# Tuning a minibinder against a T9SS C-terminal domain

The target is a T9SS C-terminal target domain-containing protein from Ignavibacteria.

Target sequence: MNSIFQWFEGGLAVDDENSFAVNDYKLSQNYPNPFNPVTVISYQVPVKGFITLKVYDIIGREVQTLVNEEKAAGKYEIHFDASSLSSGVYFYKILSENYSDIKKMVFLK

Starting minibinder: EEYEKNYFEKDDDIIIDLMPFGERKKGIYKIFGYIKNKKTGEEKVLIVEFEIDSDDEEEIDKVADEIEKEVVEKLKKLLQ

Every structure and outcome here is a computed prediction, and none rests on a binding measurement.

## 1. p.Asp17Asn

Q: What does p.Asp17Asn do on the binder's second strand?

A: The variant ranks far lower than the starting design, which remains the reference. Asp17 forms a salt bridge with target Lys93 and a hydrogen bond with target Ser100. Asparagine has a similar shape but no charge, and the model cannot place the new binder reliably. Losing the ion pair may be the cause, at least in this sequence context.

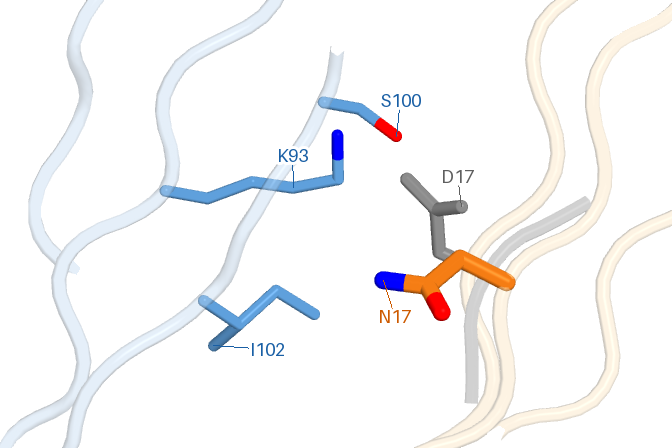
p.Asp17Asn laid onto the earlier pose, with the old side chain gray, the new one orange, and target Lys93, Ser100 and Ile102 blue. Only one of the repeated predictions is pictured each time, with dashes for its possible hydrogen bonds; only those that persist from model to model count as bonds in the text.

## 2. p.Val45Phe

Q: How does the fourth strand respond to p.Val45Phe?

A: It is predicted to be very damaging, and the reference stands. Binder Val45 rests against target Tyr56 and Gly60, whereas the phenylalanine variant has no convincing docked position. Glycine lets a neighbor come close to the backbone, so a spot that suits valine may have no room for a ring.

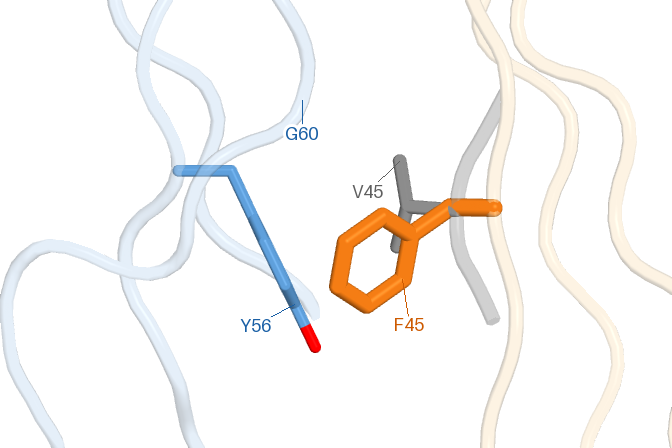
p.Val45Phe laid onto the earlier pose, beside target Tyr56 and Gly60.

## 3. p.Phe8Leu + p.Phe32Tyr + p.Lys36Arg

Q: What comes of combining p.Phe8Leu + p.Phe32Tyr + p.Lys36Arg?

A: The set is computed to be strongly unfavorable and is dropped. In the reference, Phe8 touches target Ser100, Phe32 nestles among target Tyr56, Phe91 and Ile102, and Lys36 grazes target Leu95. The variant yields no dependable complex. A hydroxyl at position 32 could be costly in such oily surroundings, but no single replacement can be blamed.

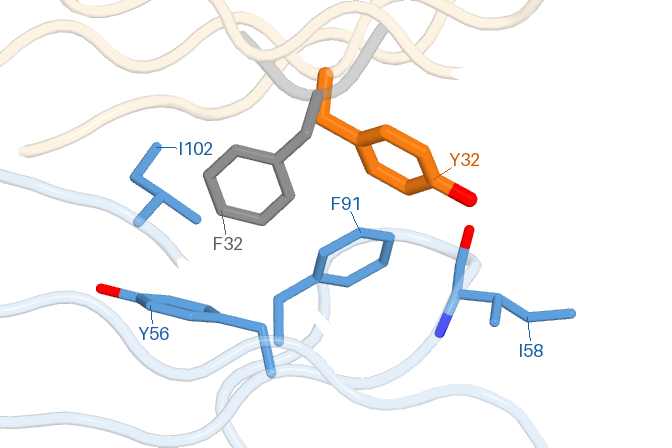
p.Phe32Tyr laid onto the earlier pose, among target Tyr56, Ile58, Phe91 and Ile102.

## 4. p.Glu43Gln

Q: What happens when p.Glu43Gln neutralizes an acid on the fourth strand?

A: The variant ranks lower, leaving the reference unchanged. Binder Glu43 pairs with target Lys54 but also lies near the like-charged target Glu62. Glutamine gives up both the attraction and the repulsion, and the docking becomes uncertain. The salt bridge seems to be worth more than the repulsion costs.

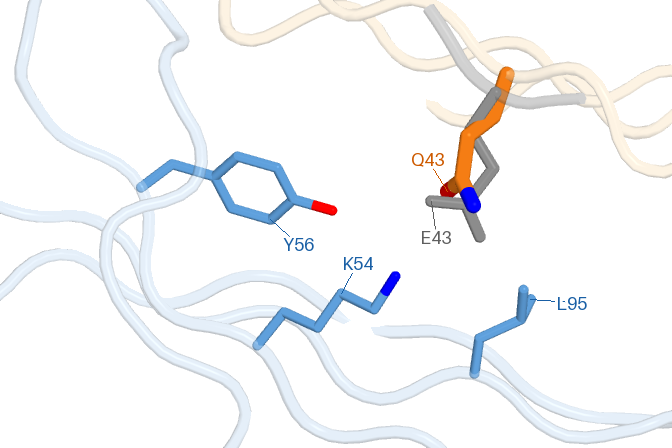
p.Glu43Gln with target Lys54, Tyr56 and Leu95.

## 5. p.Asp17Tyr + p.Phe21Tyr + p.Val45Tyr

Q: How does the design fare with p.Asp17Tyr + p.Phe21Tyr + p.Val45Tyr?

A: It is much less likely to bind, by the model, and none of the tyrosines is kept. In the reference, Asp17 engages target Lys93 and Ser100, Phe21 meets target Phe91, and Val45 meets target Tyr56 and Gly60. No trustworthy arrangement emerges afterward. Crowding at position 45 would agree with variant 2, though the effects cannot be separated.

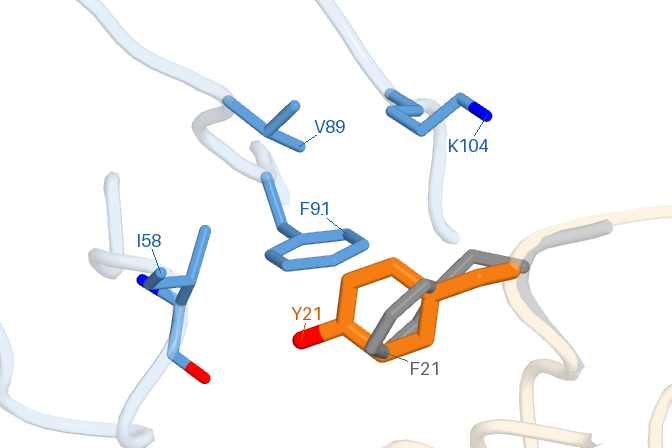
p.Phe21Tyr laid onto the earlier pose, near target Ile58, Val89, Phe91 and Lys104.

## 6. p.Met19Lys

Q: What is the effect of adding a positive charge with p.Met19Lys?

A: The replacement is predicted to boost binding, and this variant becomes the reference. Binder Met19 lies along target Ile102, Lys103 and Lys104. Lys19 still leans on Ile102, hydrogen-bonds to its backbone, and forms a salt bridge with target Asp101. Lysine offers a greasy stem and a charged tip, which apparently outweigh being close to the positive Lys103.

The binder also resettles. Its Phe21 gains target Ile102 and Lys103, its Ile47 leaves target Ile59, and its Asp17 stops packing against target Lys93 while keeping their salt bridge.

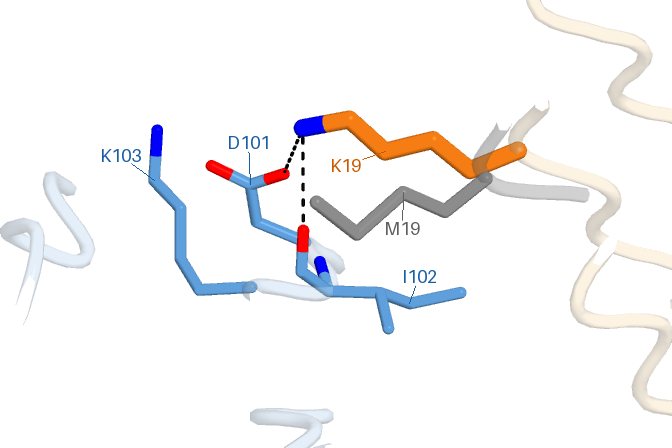
p.Met19Lys with the old binder laid onto the new pose, beside target Asp101, Ile102 and Lys103.

## 7. p.Asp65Glu

Q: Does p.Asp65Glu, in the binder's helix, make a difference?

A: It is predicted to be tolerated, ranking about level with the reference, and is not carried forward. Neither acid makes lasting contact with the target. The binder's placement moves, but keeping the same charge away from the interface plausibly matters little.

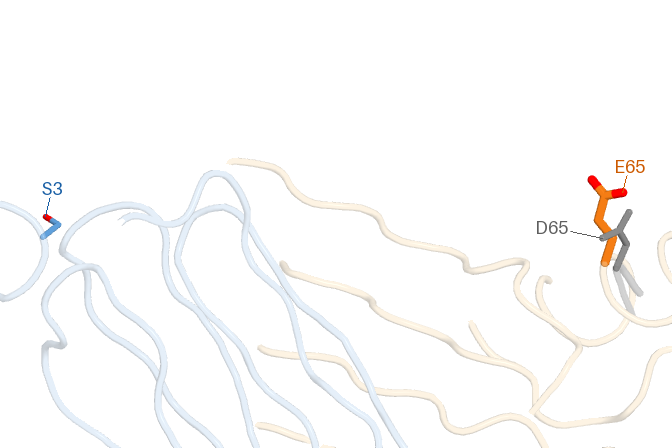
p.Asp65Glu shown with target Ser3.

## 8. p.Tyr34Phe

Q: What follows when p.Tyr34Phe removes a hydroxyl from the third strand?

A: The change is computed to be unfavorable, so Tyr34 stays for now. Either ring lies against target Lys93 and Leu95, and those contacts do not explain the result. The binder does move, however, breaking the salt bridge from its Lys19 to target Asp101 and parting its Phe21 from target Lys103. The cost may lie in those indirect losses.

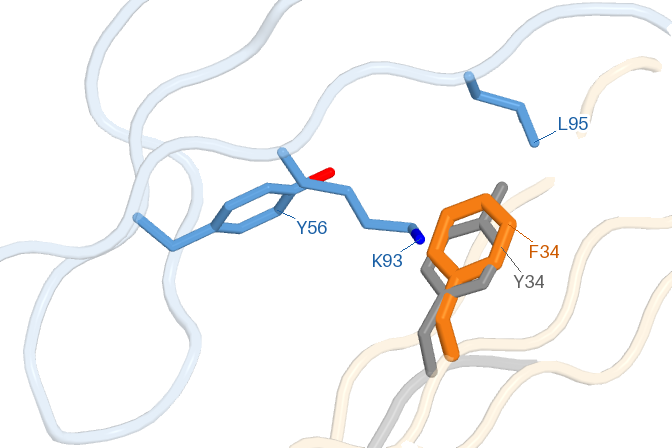
p.Tyr34Phe with target Tyr56, Lys93 and Leu95.

## 9. p.Asp17Asn

Q: How does p.Asp17Asn behave with Lys19 in place?

A: This time it ranks higher and is adopted into the reference. Asn17 gives up the salt bridge to target Lys93, but keeps the hydrogen bond to target Ser100 and fits against Lys93, Ser100 and Ile102. As the complex adjusts, binder Asn6 hydrogen-bonds to the Ser100 backbone and touches target Asp101, while binder Phe8 reaches target Asn98.

Only p.Met19Lys separates this sequence from variant 1. Perhaps Lys19 anchors the strand well enough that position 17 can trade its charge for a closer fit.

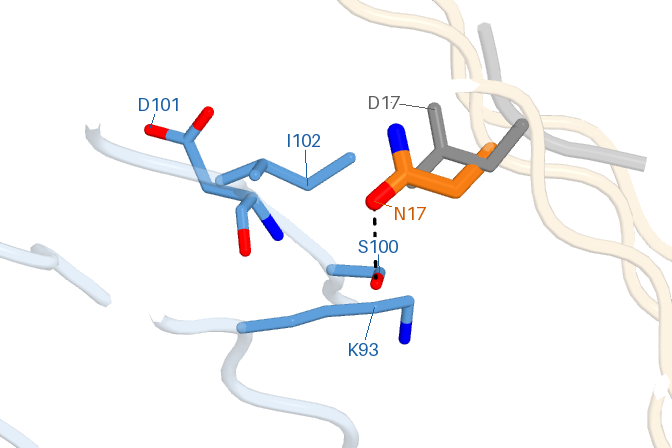
p.Asp17Asn with target Lys93, Ser100, Asp101 and Ile102.

## 10. p.Lys19Arg

Q: What does swapping one base for another, p.Lys19Arg, do?

A: It is predicted to diminish binding, and the reference keeps lysine. Arg19 preserves the packing and backbone hydrogen bond with target Ile102 and stays near target Lys103, but loses the salt bridge to target Asp101. A new hydrogen bond from binder Asn17 to target Lys93 does not make up the difference. The broader arginine tip probably bears the repulsion without finding the compensating acid.

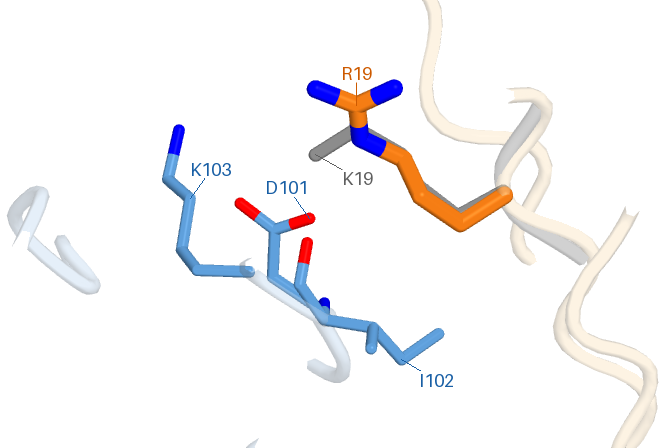
p.Lys19Arg with target Asp101, Ile102 and Lys103.

## 11. p.Lys38Trp

Q: How is p.Lys38Trp received in a binder loop?

A: The variant ranks far lower and is set aside. Lys38 has no persistent partner on the target, yet with tryptophan the model cannot settle on a complex. The contacts offer no explanation, though a large ring in place of a flexible, charged side chain might disturb the loop.

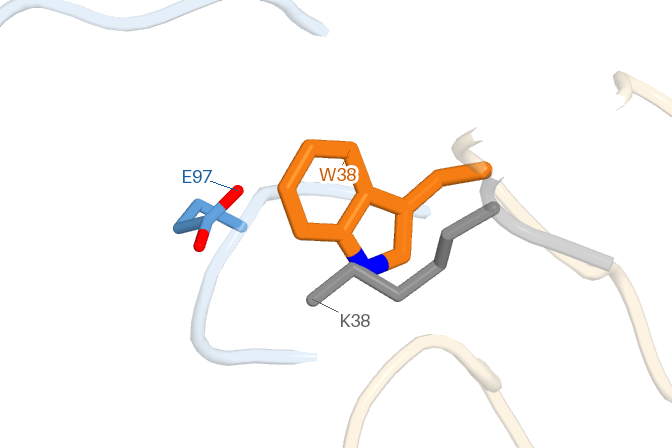
p.Lys38Trp laid onto the earlier pose, with target Glu97.

## 12. p.Lys30Tyr

Q: What does p.Lys30Tyr do on the third strand?

A: It is predicted to be advantageous, and Tyr30 joins the reference. Binder Lys30 only brushes target Ile58, whereas tyrosine sits against target Ile58, Phe91 and Lys104. Binder Phe32 also picks up target Lys93. The ring likely covers nonpolar surface that lysine leaves unused, and removing a positive charge near Lys104 may help too.

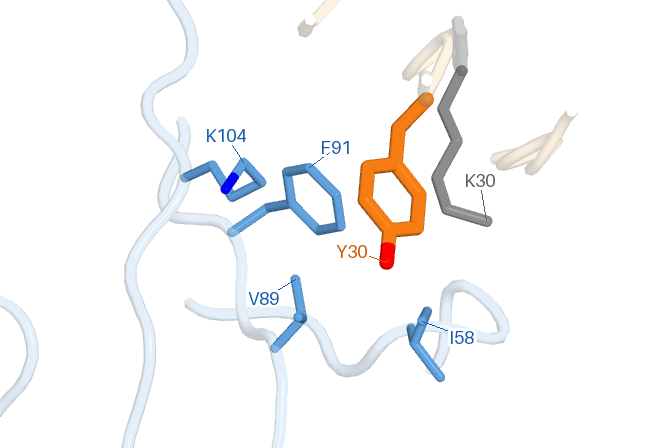
p.Lys30Tyr with target Ile58, Val89, Phe91 and Lys104.

## 13. p.Ile15Met + p.Tyr34Phe + p.Ile47Val

Q: What is the joint effect of p.Ile15Met + p.Tyr34Phe + p.Ile47Val?

A: The variant is more likely to bind, by the model, and all three replacements enter the reference. Binder position 15 switches from target Leu95 to Glu97. Phe34 keeps target Lys93 and Leu95, and the smaller Val47 keeps target Ile58, Gly60 and Phe91. Elsewhere, binder Asn17 gains a hydrogen bond to the backbone of target Asp101, while binder Tyr30 loses Ile58.

The credit belongs to the set. Since p.Tyr34Phe alone ranks lower in variant 8, it may depend on its surroundings or simply be carried by its companions.

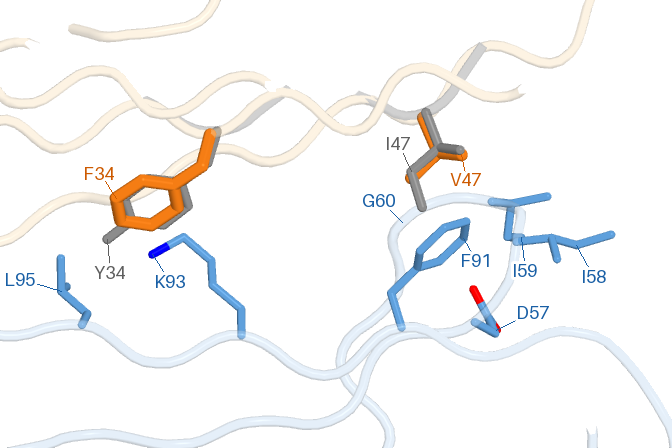
p.Ile47Val + p.Tyr34Phe with target Asp57, Ile58, Ile59, Gly60, Phe91, Lys93 and Leu95.

## 14. p.Val47Phe

Q: What results from enlarging a fourth-strand side chain with p.Val47Phe?

A: The model finds it strongly unfavorable, so Val47 is retained. Phe47 still touches target Ile58 and Phe91 but no longer Gly60. Binder Tyr30 loses target Phe91 and Lys104, and binder Asn17 no longer rests against target Lys93. A site that accepts isoleucine or valine seems too tight for a ring, which may push neighboring contacts apart.

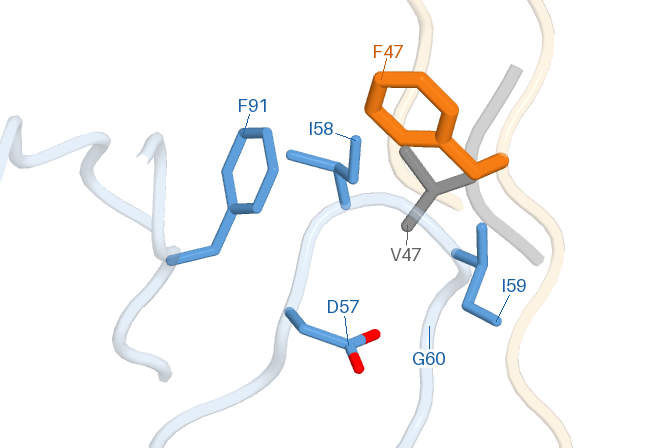
p.Val47Phe with target Asp57, Ile58, Ile59, Gly60 and Phe91.

## 15. p.Tyr30Val

Q: How does a compact side chain, introduced by p.Tyr30Val, compare?

A: It ranks lower, and the reference holds. Binder Tyr30 contacts target Phe91 and Lys104, while valine scarcely reaches Phe91. Binder Phe32 loses target Lys93, and binder Val47 trades target Gly60 for Ile59. Together with variant 12, this suggests that the position needs a broad side chain with reach, as being hydrophobic is not enough.

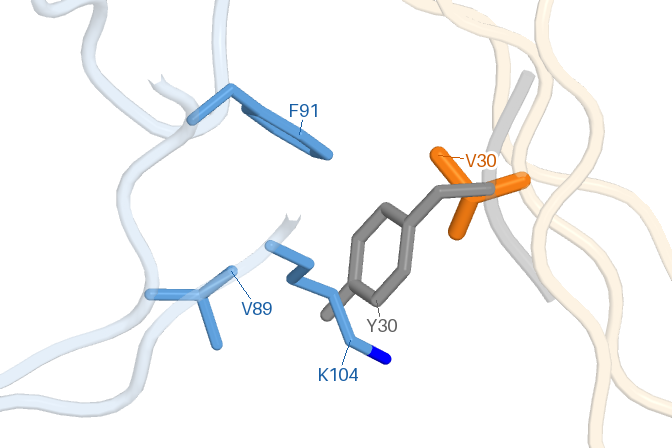
p.Tyr30Val with target Val89, Phe91 and Lys104.

## 16. p.Phe34Val

Q: What happens with p.Phe34Val on the same strand?

A: Predicted binding is greatly diminished, and Phe34 remains. Val34 holds target Lys93 but loses Leu95, and the binder shifts. Its Glu43 gains a salt bridge with Lys93 and its Val47 touches target Ile59, but its Asn6 loses the Ser100 hydrogen bond and Asp101 packing, and its Phe8 leaves target Asn98. A ring spanning Lys93 and Leu95, as both tyrosine and phenylalanine do, probably helps keep the sheet aligned.

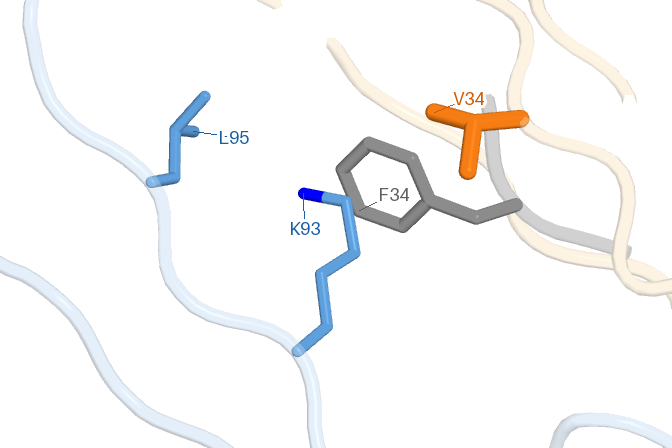
p.Phe34Val with target Lys93 and Leu95.

## What the predictions favor

The best design overall is variant 13, which carries p.Ile15Met + p.Asp17Asn + p.Met19Lys + p.Lys30Tyr + p.Tyr34Phe + p.Ile47Val. It ranks far higher than the start, and its interface is predicted with confidence.

Final minibinder: EEYEKNYFEKDDDIMINLKPFGERKKGIYYIFGFIKNKKTGEEKVLVVEFEIDSDDEEEIDKVADEIEKEVVEKLKKLLQ

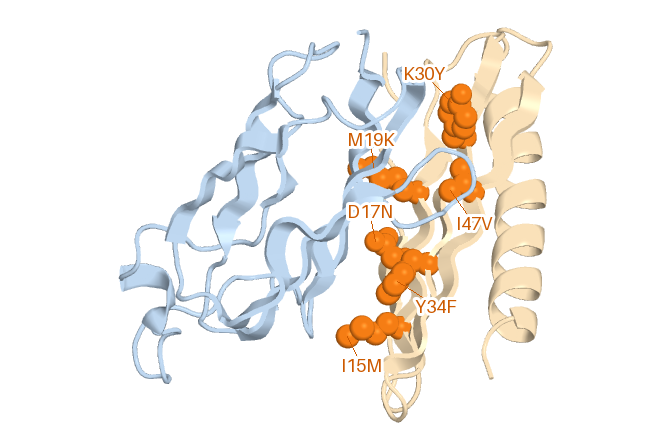
The whole final complex, with the target pale blue, the binder pale orange, and side chains that differ from the start as orange spheres.

The predictions favor an aromatic center. Binder Phe21, Tyr30 and Phe32 gather around target Phe91, while binder Phe34 spans target Lys93 and Leu95. Beside target Gly60, binder positions 45 and 47 do best with compact, branched side chains such as valine.

Polar contacts frame this center. The model prefers binder Lys19 opposite target Asp101, Glu43 opposite target Lys54 and, with Lys19 present, Asn17 beside target Ser100. Binder Asn6, Phe8, Lys10 and Met15 line the target stretch from Glu97 to Asp101, although none is tested alone.

The predictions argue against rings at binder positions 45 and 47, valine at 30 or 34, arginine at 19, glutamine at 43, tryptophan at 38, and removing the acid at 17 without Lys19 in place.